Designing a minibinder against a phage connector protein

The target is the phage gp6-like head-tail connector protein from Acinetobacter.

Target sequence: MSEELVTLESAKFQLRVLHNREDAHIRLLIKAALKHIENFLDKPLVDVCVDGVLPEDLQYAALLIIGDLHNNRESQVVGTIMTTNKTLENLMMPYRKMGI

Starting binder sequence: SKRAIRRMRRLGRRMIRAGRLYQKAKRAGGKDSKRLRAKYMRRFDRIHRAMLRLIAKTMMKNAKLGRRLFRMALRFHKRFAELIEQ

Backbone model:
């Protein structure tokens, strides 16, 4: 399972990163975000992948989590943060209950 | 729905233009290069935030359309990154 379930390029867009100097750190954030989703679903991500591709809803959920992990509290965007949490639940819940 | 696509395209065009202006300032050099590059980077930041807000709003109402907007934004962001490196 060495496929990149969330691309480095998509994570860099989420984080507004325009260079390659943080690539290693961003890859760690991707791994942490995917682990978070896996814990929420209470099953391996492979169980919800289609042909080795993570559903786009879960890819977007990972990107939101990456943003939260990278963005500290000093740059808090209250409305965005609140929407992100609710959006995360809406994105992930179908895969938890239905086993897709 | 078509309105959201049009807005994303408009944001994307503005982002690309900011990238080209940044590139021009970088290549020209001189006293104003640093100031102009900073100006266009701030413009990028504002456009990027607008894209994220549009995607989030759309994702809550129409997930399929929201994902399409995200893919569009990703392509614009990638092109911007290329422009500012040249």
């Amino acid at each position: 399972m060495s496929e990149e379930l969330v691309t480095l390029e998509s994570a860099k867009f989420q984080l507004r990163v325009l260079h390659n100097r943080e690539d290693a750190h961003i890859r760690l954030l991707i791994k942490a975000a995917l682990k978070h989703i896996e814990n929420f679903l209470d099953k391996p991500l492979v169980d919800v992948c289609v042909d080795g591709v993570l559903p786009e809803d879960l890819q977007y959920a990972a990107l939101l989590i990456i943003g939260d992990l990278h963005n500290n509290r000093e740059s808090q965007v209250v409305g965005t943060i609140m929407t992100t949490n609710k959006t995360l639940e809406n994105l992930m819940m179908p895969y938890r209950k239905m086993g897709i | 729905s078509k309105r959201a696509i049009r807005r994303m395209r408009r944001l994307g065009r503005r982002m690309i233009r900011a990238g080209r202006l940044y590139q021009k300032a970088k290549r020209a050099g001189g006293k104003d290069s640093k100031r102009l590059r900073a100006k266009y980077m701030r413009r990028f930041d504002r456009i990027h935030r607008a894209m994220l807000r549009l995607i989030a709003k759309t994702m809550m109402k129409n997930a399929k359309l929201g994902r399409r907007l995200f893919r569009m934004a990703l392509r614009f962001h990638k092109r911007f990154a290329e422009l500012i490196e040249q």

All structures and binding changes here are computed predictions, not measurements.

Trial 1. The starting binder is the first reference. Asp45His edits its second helix, where Asp45 only grazes target Arg16. Predicted binding is weaker, and the variant has no reliable placement on the target. A negative charge near that arginine may help even with little direct contact.

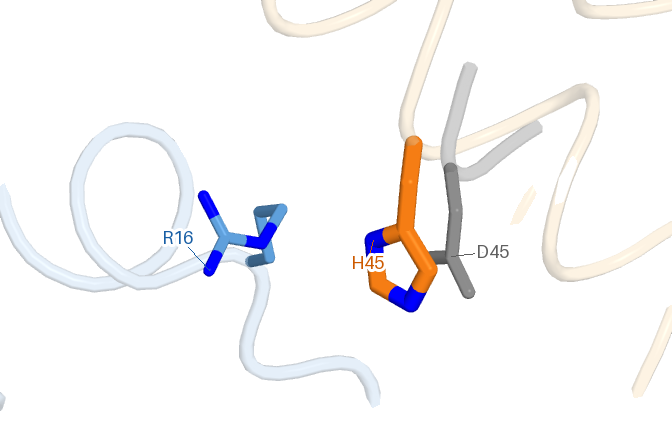
Asp45His beside target Arg16, with the old side chain gray, the new one orange and the target blue. In every panel, a dashed line is a polar contact in that particular model; the description keeps to bonds found in a majority of the models.

Trial 2. Ala73Ser adds a hydroxyl to a third-helix residue that rests against target Phe13. The predicted effect is strongly negative. No dependable pose emerges, perhaps because a polar group is costly to bury against an aromatic ring.

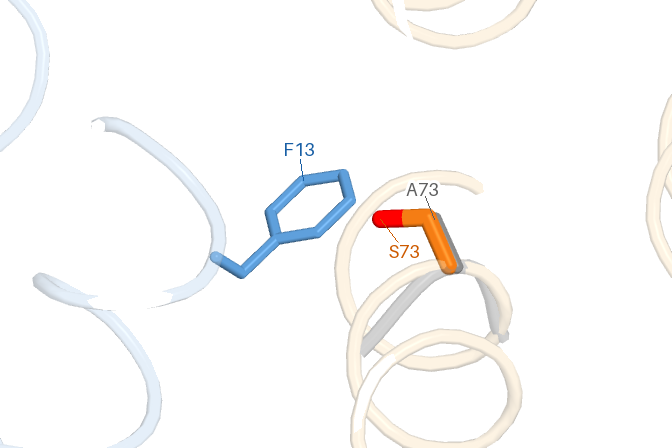
Ala73Ser and target Phe13, with the variant overlaid on the reference pose.

Trial 3. His48Glu replaces a second-helix histidine that touches target Phe13 and Arg16 and hydrogen-bonds to the Phe13 backbone. Predicted binding is much weaker, and the pose is uncertain. Glutamate might attract the arginine, but probably cannot reproduce the ring's packing and hydrogen bond.

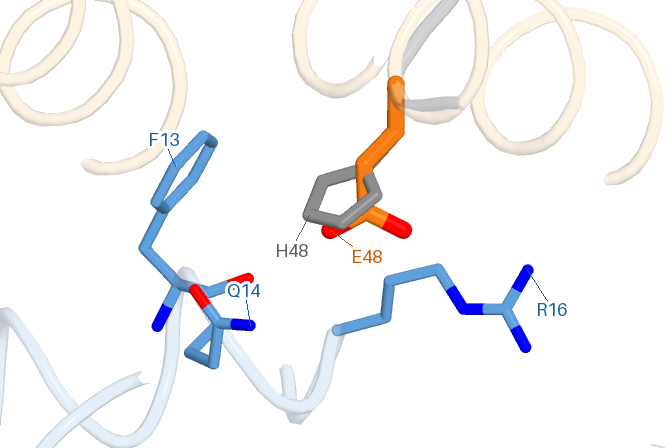
His48Glu overlaid on the reference pose, near target Phe13, Gln14 and Arg16.

Trial 4. Phe44Ile puts a branched side chain in place of a second-helix ring lying against target Leu18. Predicted binding is about the same, and the reference stays. Ile44 has no steady target contact, binder His77 and Ile84 leave Leu18, and binder Lys78 loses its salt bridge to target Glu9. The contacts do not explain why this costs so little.

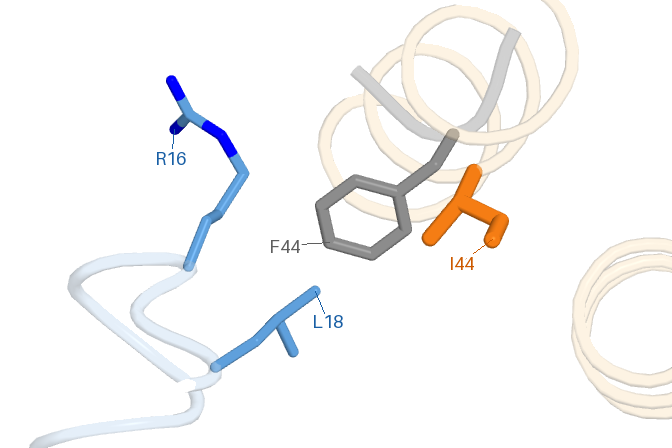
Phe44Ile with target Arg16 and Leu18.

Trial 5. His77Glu edits the third helix where histidine meets target Phe13 and Leu18. The result is a large negative predicted effect, with no trustworthy pose. A charged carboxylate likely suits these hydrophobic neighbors poorly.

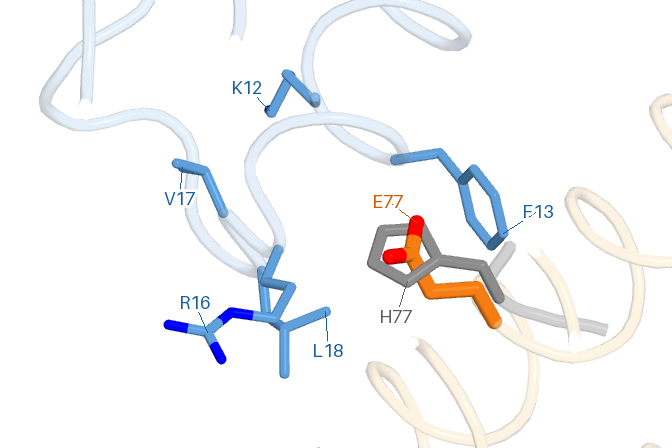
His77Glu among target Lys12, Phe13, Arg16, Val17 and Leu18.

Trial 6. Asp45Leu makes the residue at the edge of target Arg16 hydrophobic. Predicted binding weakens, and the complex cannot be modelled with confidence. Leucine, like histidine, lacks the negative charge, which again suggests a useful attraction to the arginine.

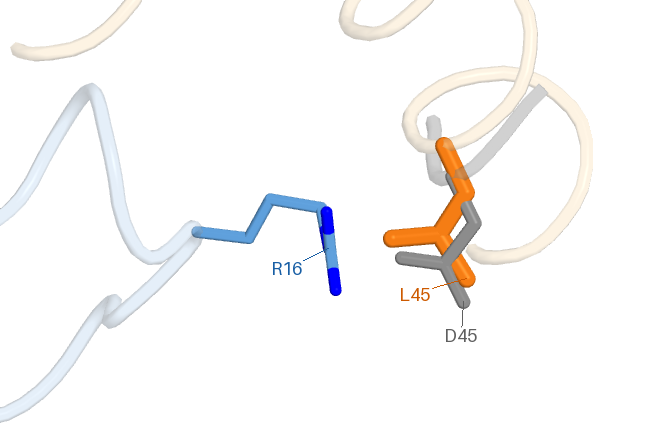
Asp45Leu next to target Arg16.

Trial 7. His48Gln + Met60Ala changes two second-helix residues: the histidine against target Phe13 and Arg16, and a methionine that brushes target Thr87 and Asn90. Predicted binding is far weaker, with no settled pose. The better-connected histidine is the likelier loss, though the edits cannot be separated.

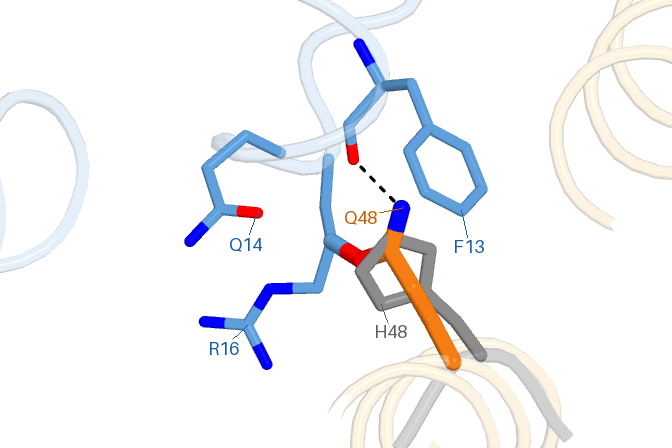
His48Gln with target Phe13, Gln14 and Arg16.

Trial 8. Asp45Ile + Ile55Val removes the charge near target Arg16 and shortens a second-helix side chain touching target Phe13 and Tyr60. The predicted effect is sharply negative, and the binder's placement is unclear. Lost attraction, looser packing against the rings, or both could be responsible.

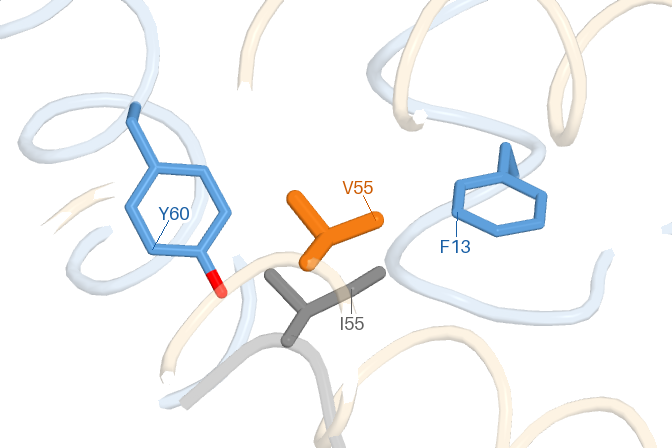
Ile55Val beside target Phe13 and Tyr60.

Trial 9. Ala63Gly + Arg67Lys edits the third helix. Ala63 lightly touches target Asp57, while Arg67 lies against target Glu56 and forms salt bridges with both acids. Predicted binding is much stronger, and this variant becomes the reference. Gly63 grazes Glu56, and Lys67 keeps the Glu56 bridge while reaching target Leu5. The smaller residues may let the helix seat better, but neither can be credited alone.

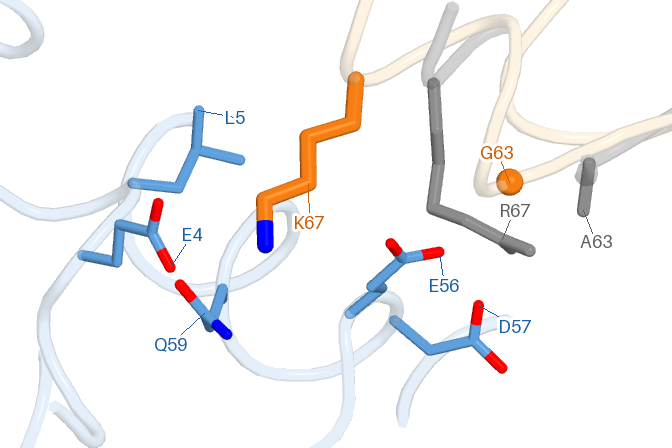
Ala63Gly + Arg67Lys near target Leu5, Glu56 and Asp57.

Trial 10. Phe80Tyr adds a hydroxyl to a third-helix ring in contact with target Leu18. Predicted binding becomes much weaker. Tyr80 still meets Leu18 and binder Arg71 gains a salt bridge to target Glu56, but binder Lys67 leaves target Leu5 and binder Lys78 loses its bridge to target Glu9. Accommodating the hydroxyl may shift the helix.

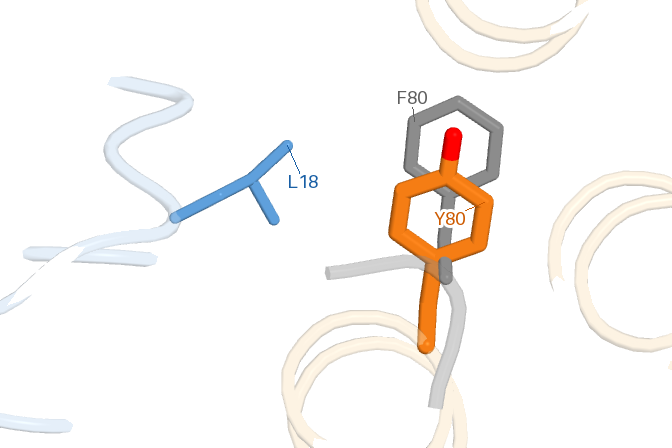
Phe80Tyr with target Leu18.

Trial 11. Lys67Met removes the charge from a residue that touches target Leu5 and forms a salt bridge with target Glu56. The predicted effect is positive, and the edit is carried forward. Met67 lies against target Glu56 and Tyr60, while binder Arg71 takes up a bridge to Glu56. Hydrophobic contact with the tyrosine may be worth more here than a charge that a neighbor can supply.

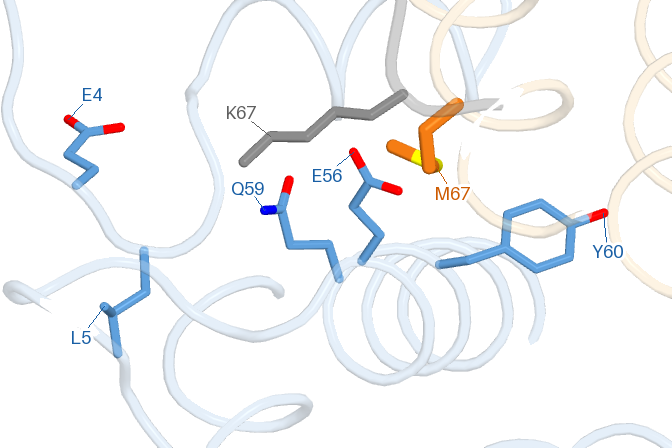
Lys67Met among target Leu5, Glu56 and Tyr60.

Trial 12. Met60Tyr + Ala81Gln enlarges Met60, now against target Thr87, and third-helix Ala81, against target Leu18. Predicted binding is far weaker. Gln81 hydrogen-bonds to the Leu18 backbone, but Tyr60 finds no lasting partner. Binder Lys64 loses a backbone hydrogen bond to target Glu56, and binder Arg49 approaches the similarly charged target Arg16. These costs probably outweigh the new bond.

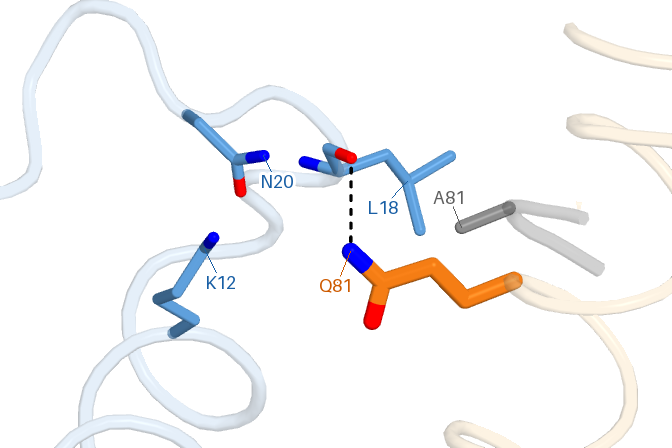
Ala81Gln near target Lys12, Leu18 and Asn20.

Trial 13. His48Asn + Gly63Tyr replaces the histidine at target Phe13 and Arg16 and the glycine skimming target Glu56 and Asp57. The pair has a strongly negative predicted effect. Asn48 keeps the histidine's contacts, hydrogen bond included, and Tyr63 meets Asp57. However, binder Arg49 presses against Arg16, and binder Lys64, Leu74 and Ala81 lose contacts. Either edit could be disturbing the wider fit.

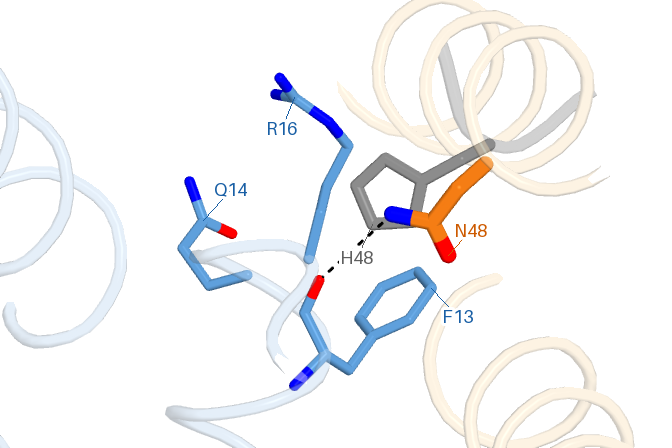
His48Asn with target Phe13, Gln14 and Arg16.

Trial 14. Phe44Leu removes a ring that now spans target Arg16 and Leu18. Predicted binding is weaker. Leu44 scarcely reaches Leu18, binder Ala81 loses it, and binder Arg49 nears Arg16, although binder Leu52 gains contacts. Since isoleucine was tolerated in the starting design, the ring's value may depend on how the binder sits.

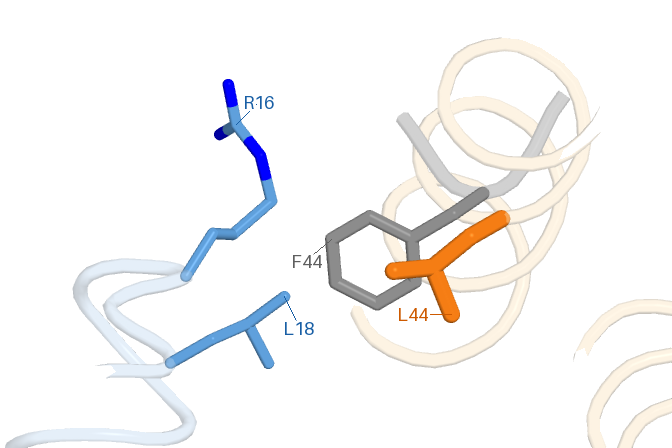
Phe44Leu beside target Arg16 and Leu18.

Trial 15. Leu74Arg puts a long, charged side chain where a third-helix leucine touches target Glu9 and Ser10. Predicted binding is stronger, making this the new reference. Arg74 keeps both contacts, reaches target Phe13 and hydrogen-bonds to Ser10. Binder His77 also gains target Lys12, though binder Lys64 and Arg71 lose their bonds to target Glu56. Broader packing plausibly explains the gain.

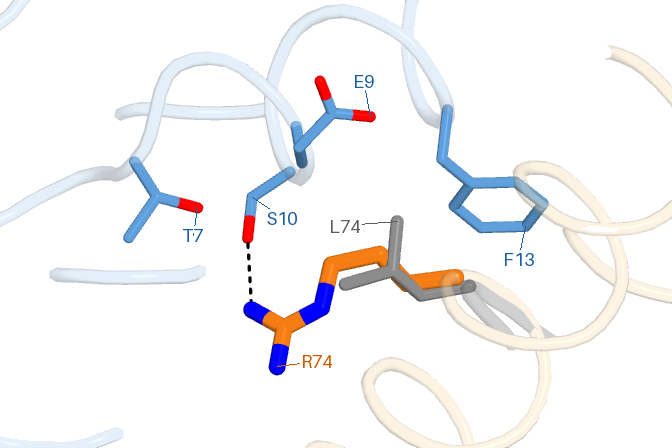
Leu74Arg among target Thr7, Glu9, Ser10 and Phe13.

Trial 16. His48Glu is now made in the current reference, where the histidine still touches target Phe13 and Arg16 and bonds to the Phe13 backbone. Again the predicted effect is strongly negative, with no credible pose. The gains along the third helix apparently cannot compensate for this edit.

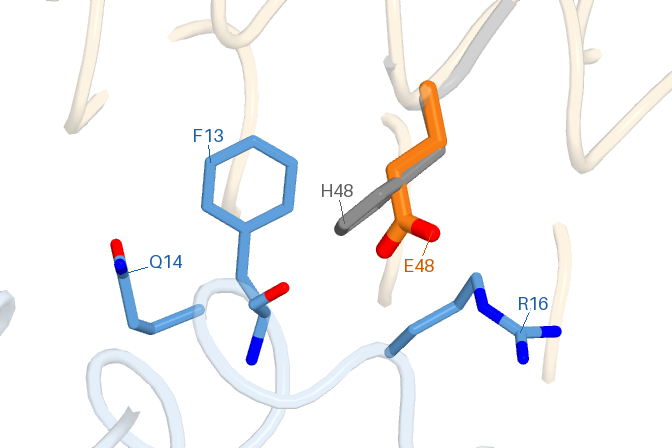
His48Glu with target Phe13, Gln14 and Arg16, superimposed on the reference pose.

Trial 17. Arg74Val + His77Phe replaces the arginine at target Glu9, Ser10 and Phe13, and a histidine that touches target Lys12, Phe13 and Leu18 and hydrogen-bonds to the target's Val17 backbone. Predicted binding is essentially unchanged, so the reference stays. Both hydrogen bonds disappear, but the packing remains, and Phe77 adds contact with target Arg16 and Val17. Extra packing may offset the lost bonds.

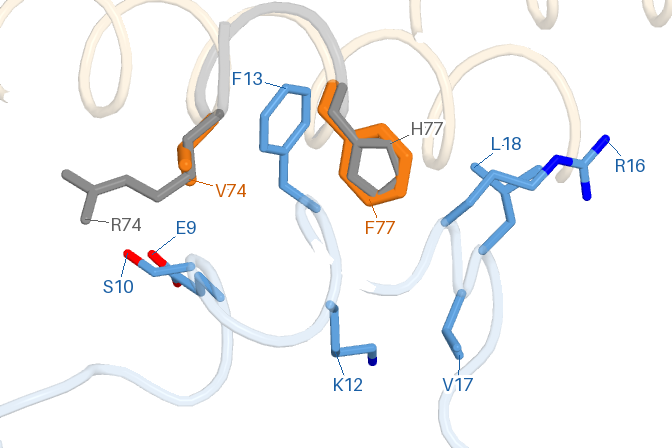
Arg74Val + His77Phe near target Glu9, Ser10, Phe13, Val17 and Leu18.

Trial 18. Phe70Leu shrinks a third-helix residue nestled against target Ser10, Phe13 and Leu63. The predicted effect is negative. Leu70 retains only Leu63, and binder Met67 leaves target Tyr60, while binder Arg74 gains a hydrogen bond to target Thr7. Leucine seems too small to cover the same surface.

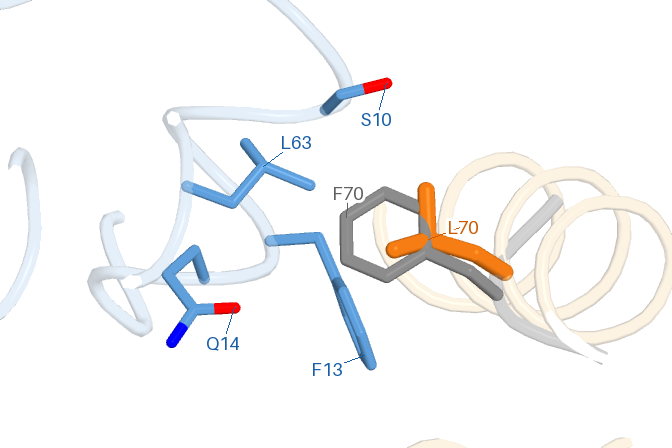
Phe70Leu with target Ser10, Phe13, Gln14 and Leu63.

Trial 19. Phe44His + Arg74Val changes the ring against target Arg16 and Leu18 and the arginine against target Glu9, Ser10 and Phe13. Predicted binding holds roughly level, and the reference is retained. Both new residues keep those packing partners, though the Ser10 hydrogen bond is gone. Covering these surfaces may matter more than that bond.

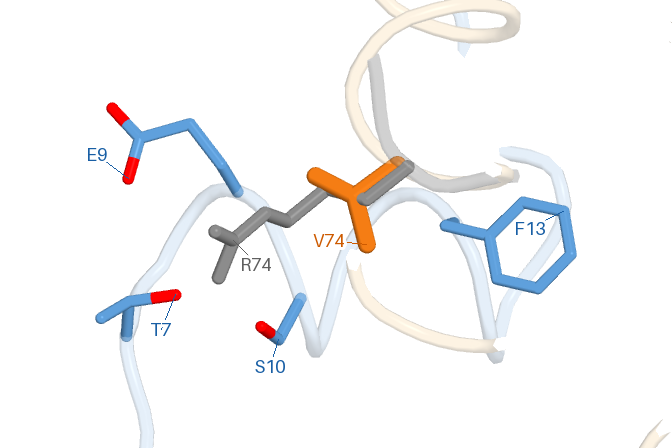
Arg74Val beside target Thr7, Glu9, Ser10 and Phe13.

The best design overall comes from trial 15 and carries Ala63Gly + Arg67Met + Leu74Arg. Its interface is confidently modelled, and its predicted binding is much stronger than the starting binder's.

Final sequence: SKRAIRRMRRLGRRMIRAGRLYQKAKRAGGKDSKRLRAKYMRRFDRIHRAMLRLIAKTMMKNGKLGMRLFRMARRFHKRFAELIEQ

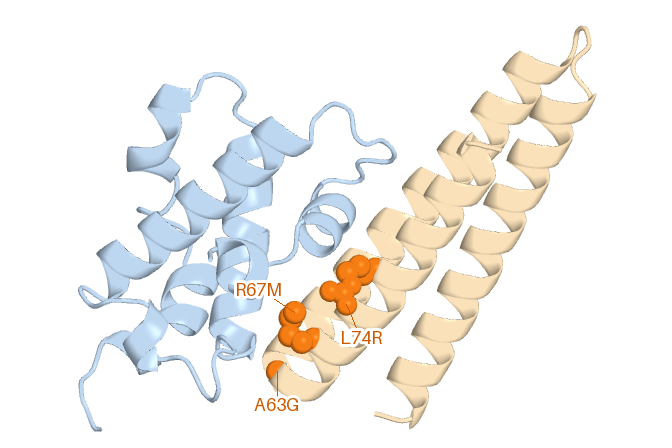
The final complex, with the target pale blue, the binder pale orange and the side chains that differ from the start as orange spheres.

The predictions favor a binder whose second and third helices cover target Phe13, Leu18 and Tyr60. Around Phe13, they favor binder His48 with its backbone hydrogen bond, a large ring at position 70, a small nonpolar residue at 73 and an uncharged ring at 77, supported by hydrophobic Met51, Leu52 and Ile55. At target Leu18, they favor binder Phe80 and probably a ring at 44, alongside Met41, Ala81 and Ile84.

Elsewhere on the binder, they favor aspartate at 45, which ends up in a salt bridge with target Arg16, and methionine at 67, reaching target Tyr60. Position 74 suits a side chain spanning target Glu9, Ser10 and Phe13, as arginine does and valine also does in paired edits. Glycine at 63 is supported only as part of a pair.

The predictions disfavor glutamate at binder positions 48 and 77, added hydroxyls at 73 and 80, and leucine in place of the rings at 44 and 70. Bringing binder Arg49 close to target Arg16 may also be worth avoiding, as it accompanies several losses in predicted binding.